Designing a minibinder against a Sulfolobaceae B box-type domain-containing protein

An arginine on a strand of this B box-type domain-containing protein from Sulfolobaceae marks the binding site, with glutamates to one side and a largely nonpolar patch to the other. The structures and binding outcomes described here are all computed, with no experimental measurements behind them.

Target: MKCEICEENISFFTCNLCGRQVCSNDYVTDKGICKVCEMSLCKLCQKHLSIGSCEICGNTVCEECTAYFDGARRICKNCYNKK

Starting binder, 94 residues: MSEKEKAKQEFIELLKILEEIVEKFEAESKEFINDIIEILQGYAKRYFKSKIDRLLSDLILLNIILNQFRDGISDDKLRKAFKRIANRLIKEVQ

Computed backbone of the complex, before any changes:
């Protein structure tokens, strides 16, 4: 019943990405996701959750927007394509 | 002890290391912090798949907060946010 993010208010919404039960203060109505997921979205596509940061620009990006990854270094599609 | 139970303990221990960095104002390299976050993401993908989106969203949020600490550490609101998120992650894997 309590919001899974703030733990203070009653939950009214379910995040379409992570499934958290959240209150209106922690829900982004036009996107249908909680604020945690919104802040964690890929900066390039805004559709998928990020999995890491680009070492060049610093943006958090999802797997689809990652052009290079070797376990330690990540380069996003935007930075990789600026060759 | 099972691989999943060992992964749970290591996941929690790595979160505690990140908490110590925040609490003690330790300057750590961006690469070290990213390595810990990548390891935590690997455990989430391998052992906690039913909760993957919950874990990944919170782990990226911790990464963002830690990078802000490196740029201007001394904000109690960010420390409290970090602790709240880390505690949430610990609860999710137990």
């Amino acid at each position: 019943m309590k919001c899974e993010i703030c733990e203070e208010n009653i939950s009214f919404f379910t995040c379409n990405l992570c499934g958290r039960q959240v209150c209106s203060n922690d829900y982004v109505t036009d996107k249908g996701i909680c604020k945690v997921c919104e802040m964690s979205l890929c900066k390039l596509c805004q559709k998928h959750l990020s999995i890491g940061s680009c070492e060049i620009c610093g943006n958090t990006v999802c797997e689809e927007c990652t052009a290079y990854f070797d376990g330690a270094r990540r380069i996003c599609k935007n930075c990789y394509n600026k060759k | 002890m099972s691989e999943k139970e060992k992964a749970k303990q290591e996941f929690i221990e790595l979160l505690k290391i990140l908490e110590e960095i925040v609490e003690k104002f330790e300057a750590e390299s961006k690469e070290f912090i990213n390595d810990i976050i990548e390891i935590l993401q690997g455990y989430a993908k391998r052992y906690f798949k039913s909760k993957i989106d919950r874990l990944l969203s919170d782990l990226i949020l911790l990464n963002i907060i830690l990078n802000q600490f490196r740029d201007g550490i001394s904000d109690d609101k960010l420390r409290k946010a970090f602790k709240r998120i880390a505690n949430r992650l610990i609860k999710e894997v137990q």

The binder lays helix 3 across the site, flanked by helices 2 and 4. Its Arg54, Ser57 and Asp58 gather around target Arg20, while its Ile60 and Leu61 supply nonpolar contact. Each variant is compared with the working design, the best one so far. All replacements are in the binder.

1. Predicted binding after E38R/S57N/K91Y is much reduced, and no reliable complex emerges. Binder Ser57 hydrogen-bonds to target Arg20 while nestling against Val36, Cys37 and Leu49, where asparagine may be too large. The other replacements remove the charges that pair binder Glu38 with target Arg74 and binder Lys91 with target Glu7. Any of the three could be responsible.

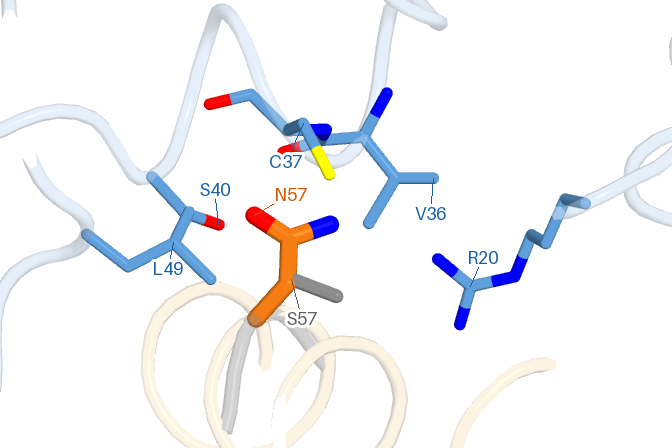
S57N overlaid on the earlier pose near target Arg20, Val36 and Cys37, with the old side chain gray, the new one orange and target residues blue. Dashes in these pictures mark polar contacts in a single prediction; the text follows the consensus of the predictions, so the two can differ.

2. The Q41E/K45L/R54E/S57E variant is predicted to bind far worse than the working design, with no dependable placement. Binder Arg54 forms a salt bridge with target Glu4, which glutamate would repel, and a glutamate at 57 may crowd the serine's niche. On helix 2, binder Gln41 hydrogen-bonds to the backbone of target Ile51, while Lys45 has no lasting contact.

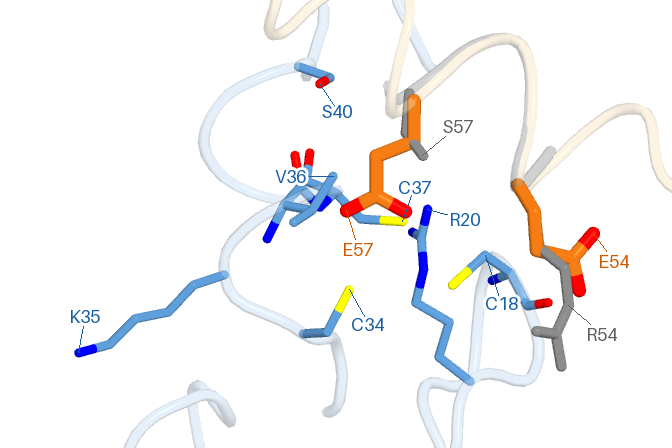
R54E and S57E overlaid on the earlier pose near target Cys18, Arg20, Val36 and Ser40.

3. When R54L/N63G is introduced, predicted binding is greatly weakened and the docking becomes uncertain. Leucine cannot reproduce binder Arg54's salt bridge to target Glu4 or its hydrogen bonds to the Cys18 and Gly19 backbone. Glycine removes binder Asn63's hydrogen bond to target Ser53 and may also loosen helix 3.

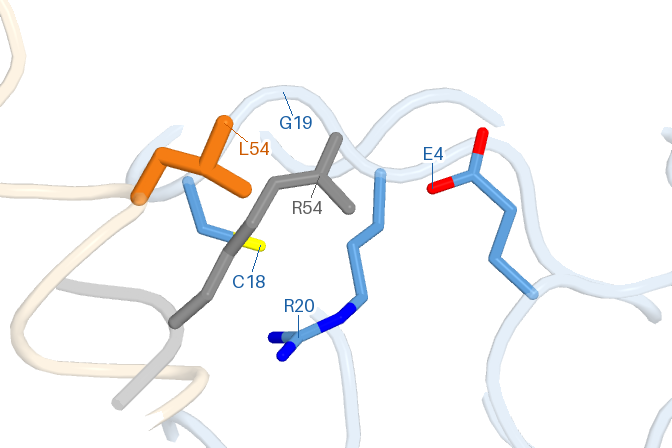
R54L beside target Glu4, Cys18, Gly19 and Arg20.

4. For L59S/I64K, the computed verdict is a gain, and both replacements enter the working design. Binder Lys64 keeps the isoleucine's contact with target Thr60 and adds a hydrogen bond to the Met39 backbone, despite lying near the positive target Lys43. A long chain with a polar tip seems to suit this spot. Position 59 has no persistent target contact either way, though its share is not isolated.

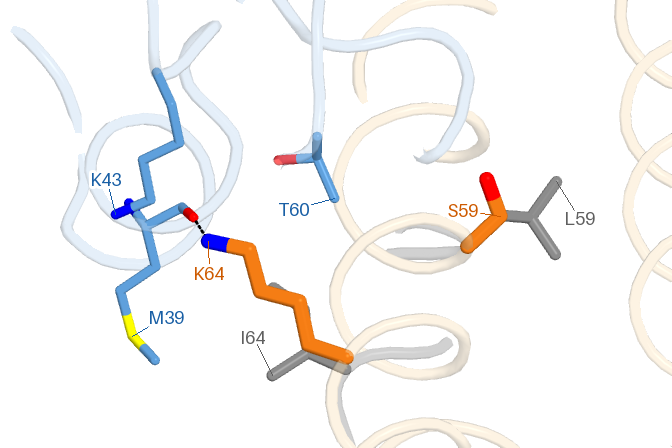
I64K and L59S with target Met39, Lys43 and Thr60.

5. In silico, D35E/E38K/L61F/E92Y should sharply lower affinity, and it yields no trustworthy complex. Binder Lys38 would face target Arg74 with a like charge, and Tyr92 gives up the salt bridge that Glu92 now makes with target Arg20. Phenylalanine may be too bulky where binder Leu61 meets target Val36 and Met39. Binder Asp35 only grazes target Ala72.

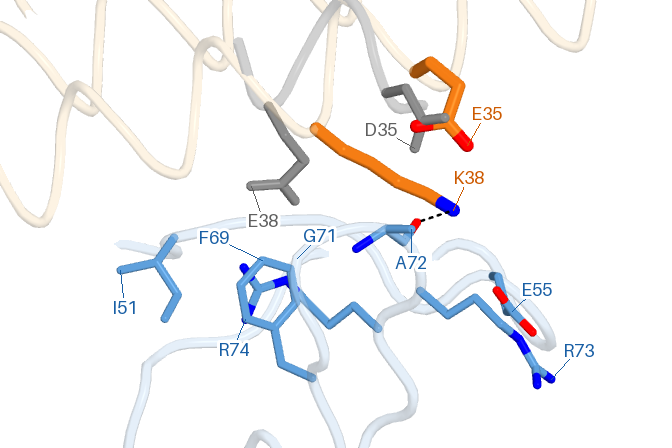
E38K and D35E near target Phe69, Ala72 and Arg74.

6. In the model, R54K/K91R makes the binder stickier toward the target, and both are kept. Binder Lys54 retains the salt bridge to target Glu4 and the packing on Cys18 and Arg20, but drops the hydrogen bonds to the Cys18 and Gly19 backbone, which therefore look dispensable. Binder Arg91 preserves the bridge to target Glu7. Binder Lys64 is no longer close to target Lys43, which may help, but the contacts do not clearly explain the gain.

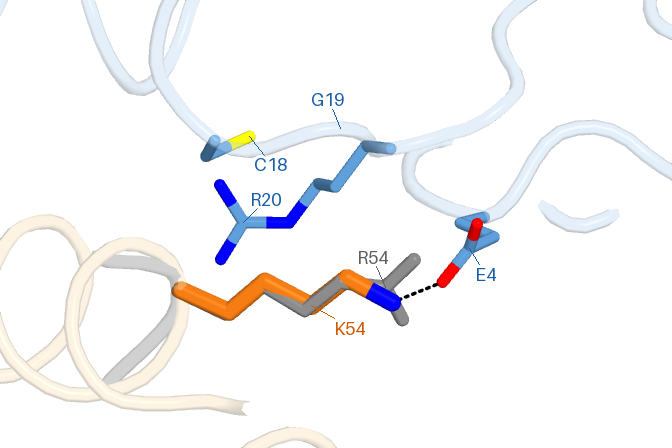
R54K beside target Glu4, Cys18, Gly19 and Arg20.

7. Predicted binding after E31Q/I60V falls steeply, leaving no credible pose. Binder Ile60 sits among target Ser40, Ser50, Ile51 and Thr60, and valine, one carbon shorter, may underfill that space. Binder Glu31 merely brushes target Ala72, so position 60 is the likelier cause.

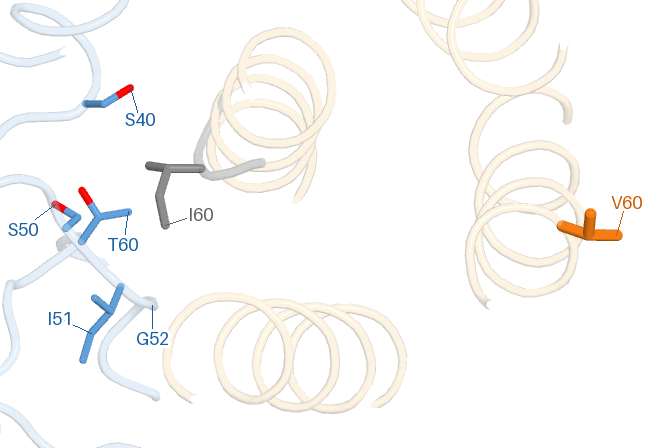
I60V overlaid on the earlier pose among target Ser40, Ser50, Ile51 and Thr60.

8. The K54Y/R91N variant is judged a far poorer binder in the prediction, and its position on the target is unresolved. It removes the positive charges that pair binder Lys54 with target Glu4 and binder Arg91 with target Glu7. This acidic edge appears to favor long, basic side chains.

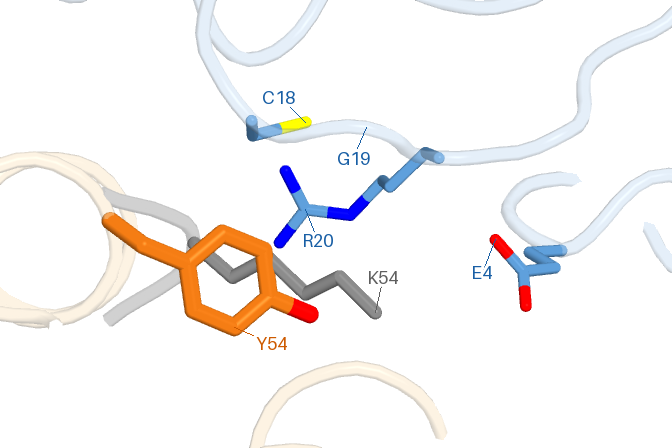
K54Y beside target Glu4, Cys18, Gly19 and Arg20.

9. With D53G/L61F/E92Q, modelled binding is severely weakened and no convincing complex forms. Glycine strips away binder Asp53's packing on target Cys18 and Leu49. As in variant 5, a large ring at binder position 61 coincides with loss of the charge that pairs Glu92 with target Arg20, so those effects cannot be separated.

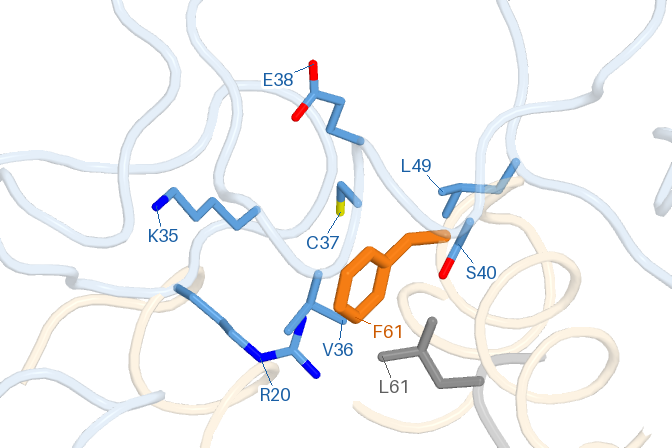
L61F overlaid on the earlier pose near target Arg20, Val36, Cys37 and Ser40.

10. F48Y/D53Y/L61V comes out as a predicted gain, and all three are carried forward. Phe48 had no sustained target contact, but binder Tyr48 rests against target Ile51 and hydrogen-bonds to Glu63, plausibly through its added hydroxyl. Binder Tyr53 extends the packing on target Cys18 and Leu49 to Leu17, a patch that should suit a ring better than a carboxylate. Binder Val61 keeps target Met39 but loses Val36. Elsewhere, binder Gln41 gains contacts with target Gly52 and Arg74, binder Glu38 trades target Phe69 for Ala72, and binder Lys30 leaves target Glu55.

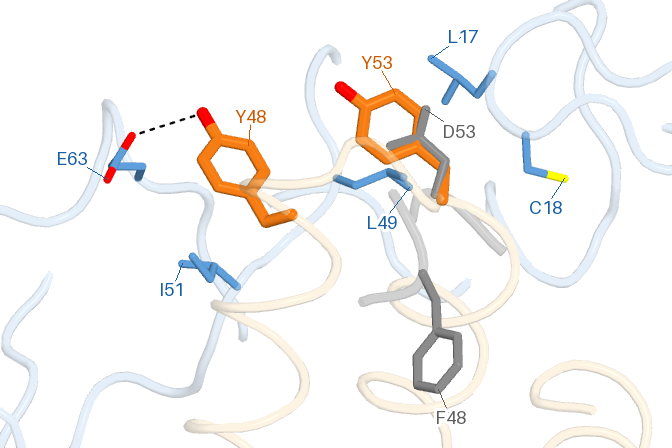
D53Y and F48Y with target Leu17, Cys18, Leu49, Ile51 and Glu63.

11. By computation, M1P/A27G should lower affinity substantially. Both positions lie in binder loops and make no regular target contact before or after. Yet the pose shifts, binder Gln41 leaves target Gly52, and binder Tyr48 loses its hydrogen bond to target Glu63. A more flexible loop at Gly27 might let helix 2 move, but that is conjecture.

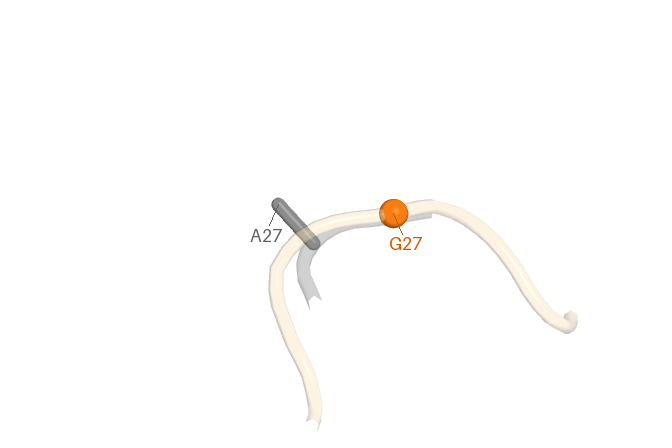
A27G, with the old binder overlaid on the new pose and no target residue near enough to draw.

12. D58S/N63L/R84K leaves the modelled binder much less sticky, without a settled binding mode. Serine cannot replace binder Asp58's salt bridge to target Arg20, nor leucine binder Asn63's hydrogen bond to target Ser53. These losses seem more important than the conservative replacement of binder Arg84, which has no stable target contact.

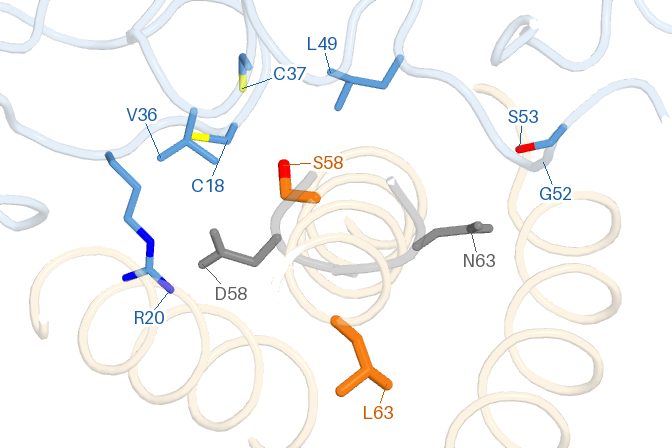
D58S and N63L with target Arg20, Val36, Gly52 and Ser53.

13. Predicted binding after K4E/K6R/K45G/K83V is improved, and all four join the working design. Binder Lys45 had come to rest on target Ile51, a contact glycine gives up, and a hydrogen bond from binder Asn67 to target Ser53 also disappears. The other replacements, on helices 1 and 4, do not engage the target. The contacts leave this gain unexplained, though a less positive binder surface might contribute.

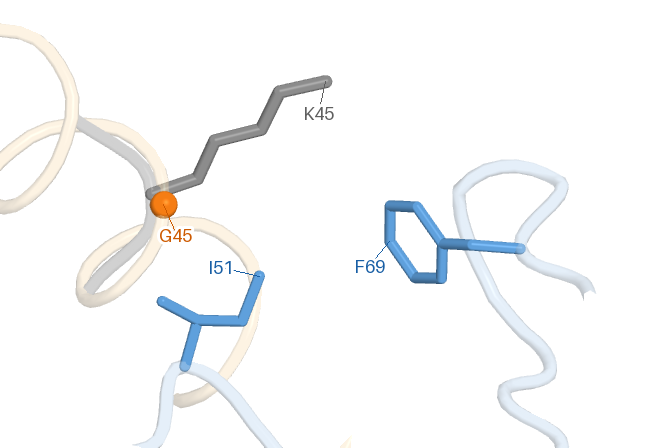
K45G near target Ile51 and Phe69.

14. The N63L/R88L variant is expected to bind far worse, and the model cannot place it reliably. Binder Arg88 hydrogen-bonds to the backbone of target Ile5, which may outweigh its closeness to the positive target Arg20. Leucine can supply neither that bond nor the one from binder Asn63 to target Ser53.

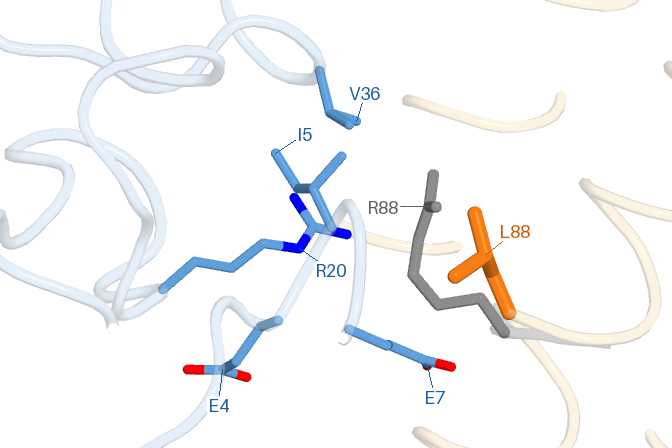
R88L overlaid on the earlier pose near target Glu4, Ile5, Glu7 and Arg20.

15. Introducing Q41L/L56V/I60V/R88H greatly weakens predicted binding and leaves the pose undetermined. Binder Leu41 cannot hydrogen-bond to target Arg74, and His88 may fall short of the target Ile5 backbone. The valines shorten binder Leu56, which lies against target Leu49, and binder Ile60. The result fits variant 7 without isolating I60V.

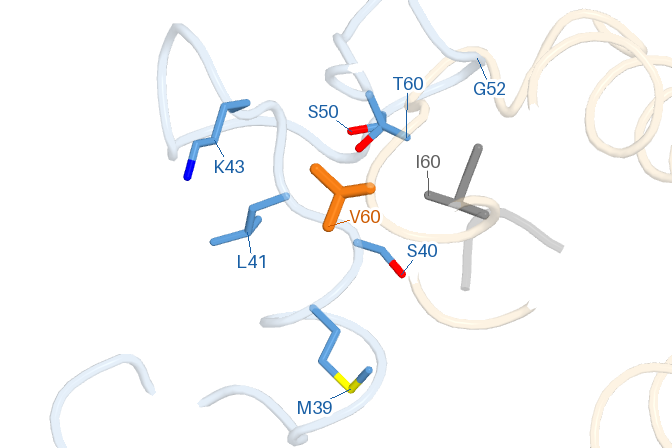
I60V overlaid on the earlier pose near target Ser40, Ser50, Gly52 and Thr60.

16. The computed verdict on Q41E/R88F is a large loss, with no well-defined complex. Glutamate might seem a good partner for target Arg74, but binder Gln41 also lies against target Gly52, where a charge could be costly to bury. Phenylalanine removes binder Arg88's hydrogen bond to target Ile5, so either replacement could account for the result.

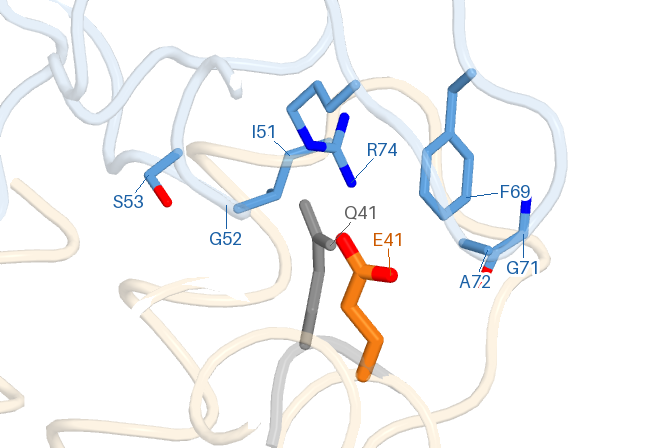
Q41E overlaid on the earlier pose near target Ile51, Gly52 and Arg74.

The best design is variant 13, which also carries the replacements of variants 4, 6 and 10. It is predicted to bind far better than the starting binder, and its interface is modelled with confidence.

Final binder: MSEEERAKQEFIELLKILEEIVEKFEAESKEFINDIIEILQGYAGRYYKSKIYKLLSDSIVLNKILNQFRDGISDDKLRKAFVRIANRLIREVQ

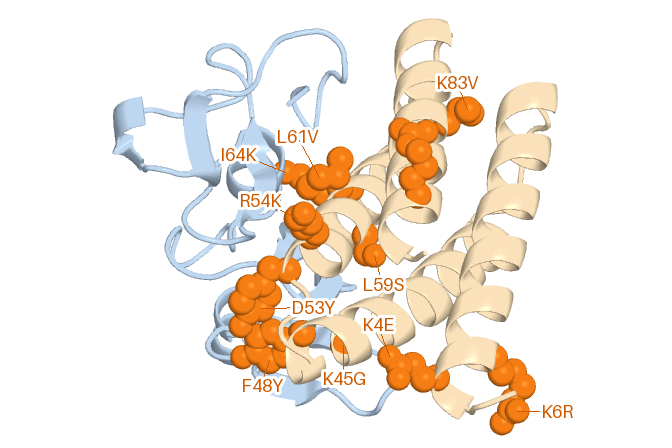
The final complex, with the target pale blue, the binder pale orange and side chains that differ from the start as orange spheres.

Since every variant combines replacements, the preferences at single positions are inferences. Around target Arg20, the predictions favor a small serine at binder position 57 and acidic residues at 58 and 92. They favor lysine or arginine at 54 and 91, facing target Glu4 and Glu7, and arginine at 88, reaching the Ile5 backbone.

For packing, they favor isoleucine at binder position 60, a modest aliphatic side chain at 61 against target Met39, and tyrosines at 53 and 48 against target Leu49 and Ile51, respectively. Binder Gln41, Asn63 and Lys64 provide hydrogen bonds to target Arg74, Ser53 and the Met39 backbone.

The predictions argue against shrinking binder position 60, enlarging 57, or placing phenylalanine at 61 or a positive charge at 38. They also discourage removing the charges and hydrogen-bonding groups above, and suggest caution with binder loops that lie away from the target.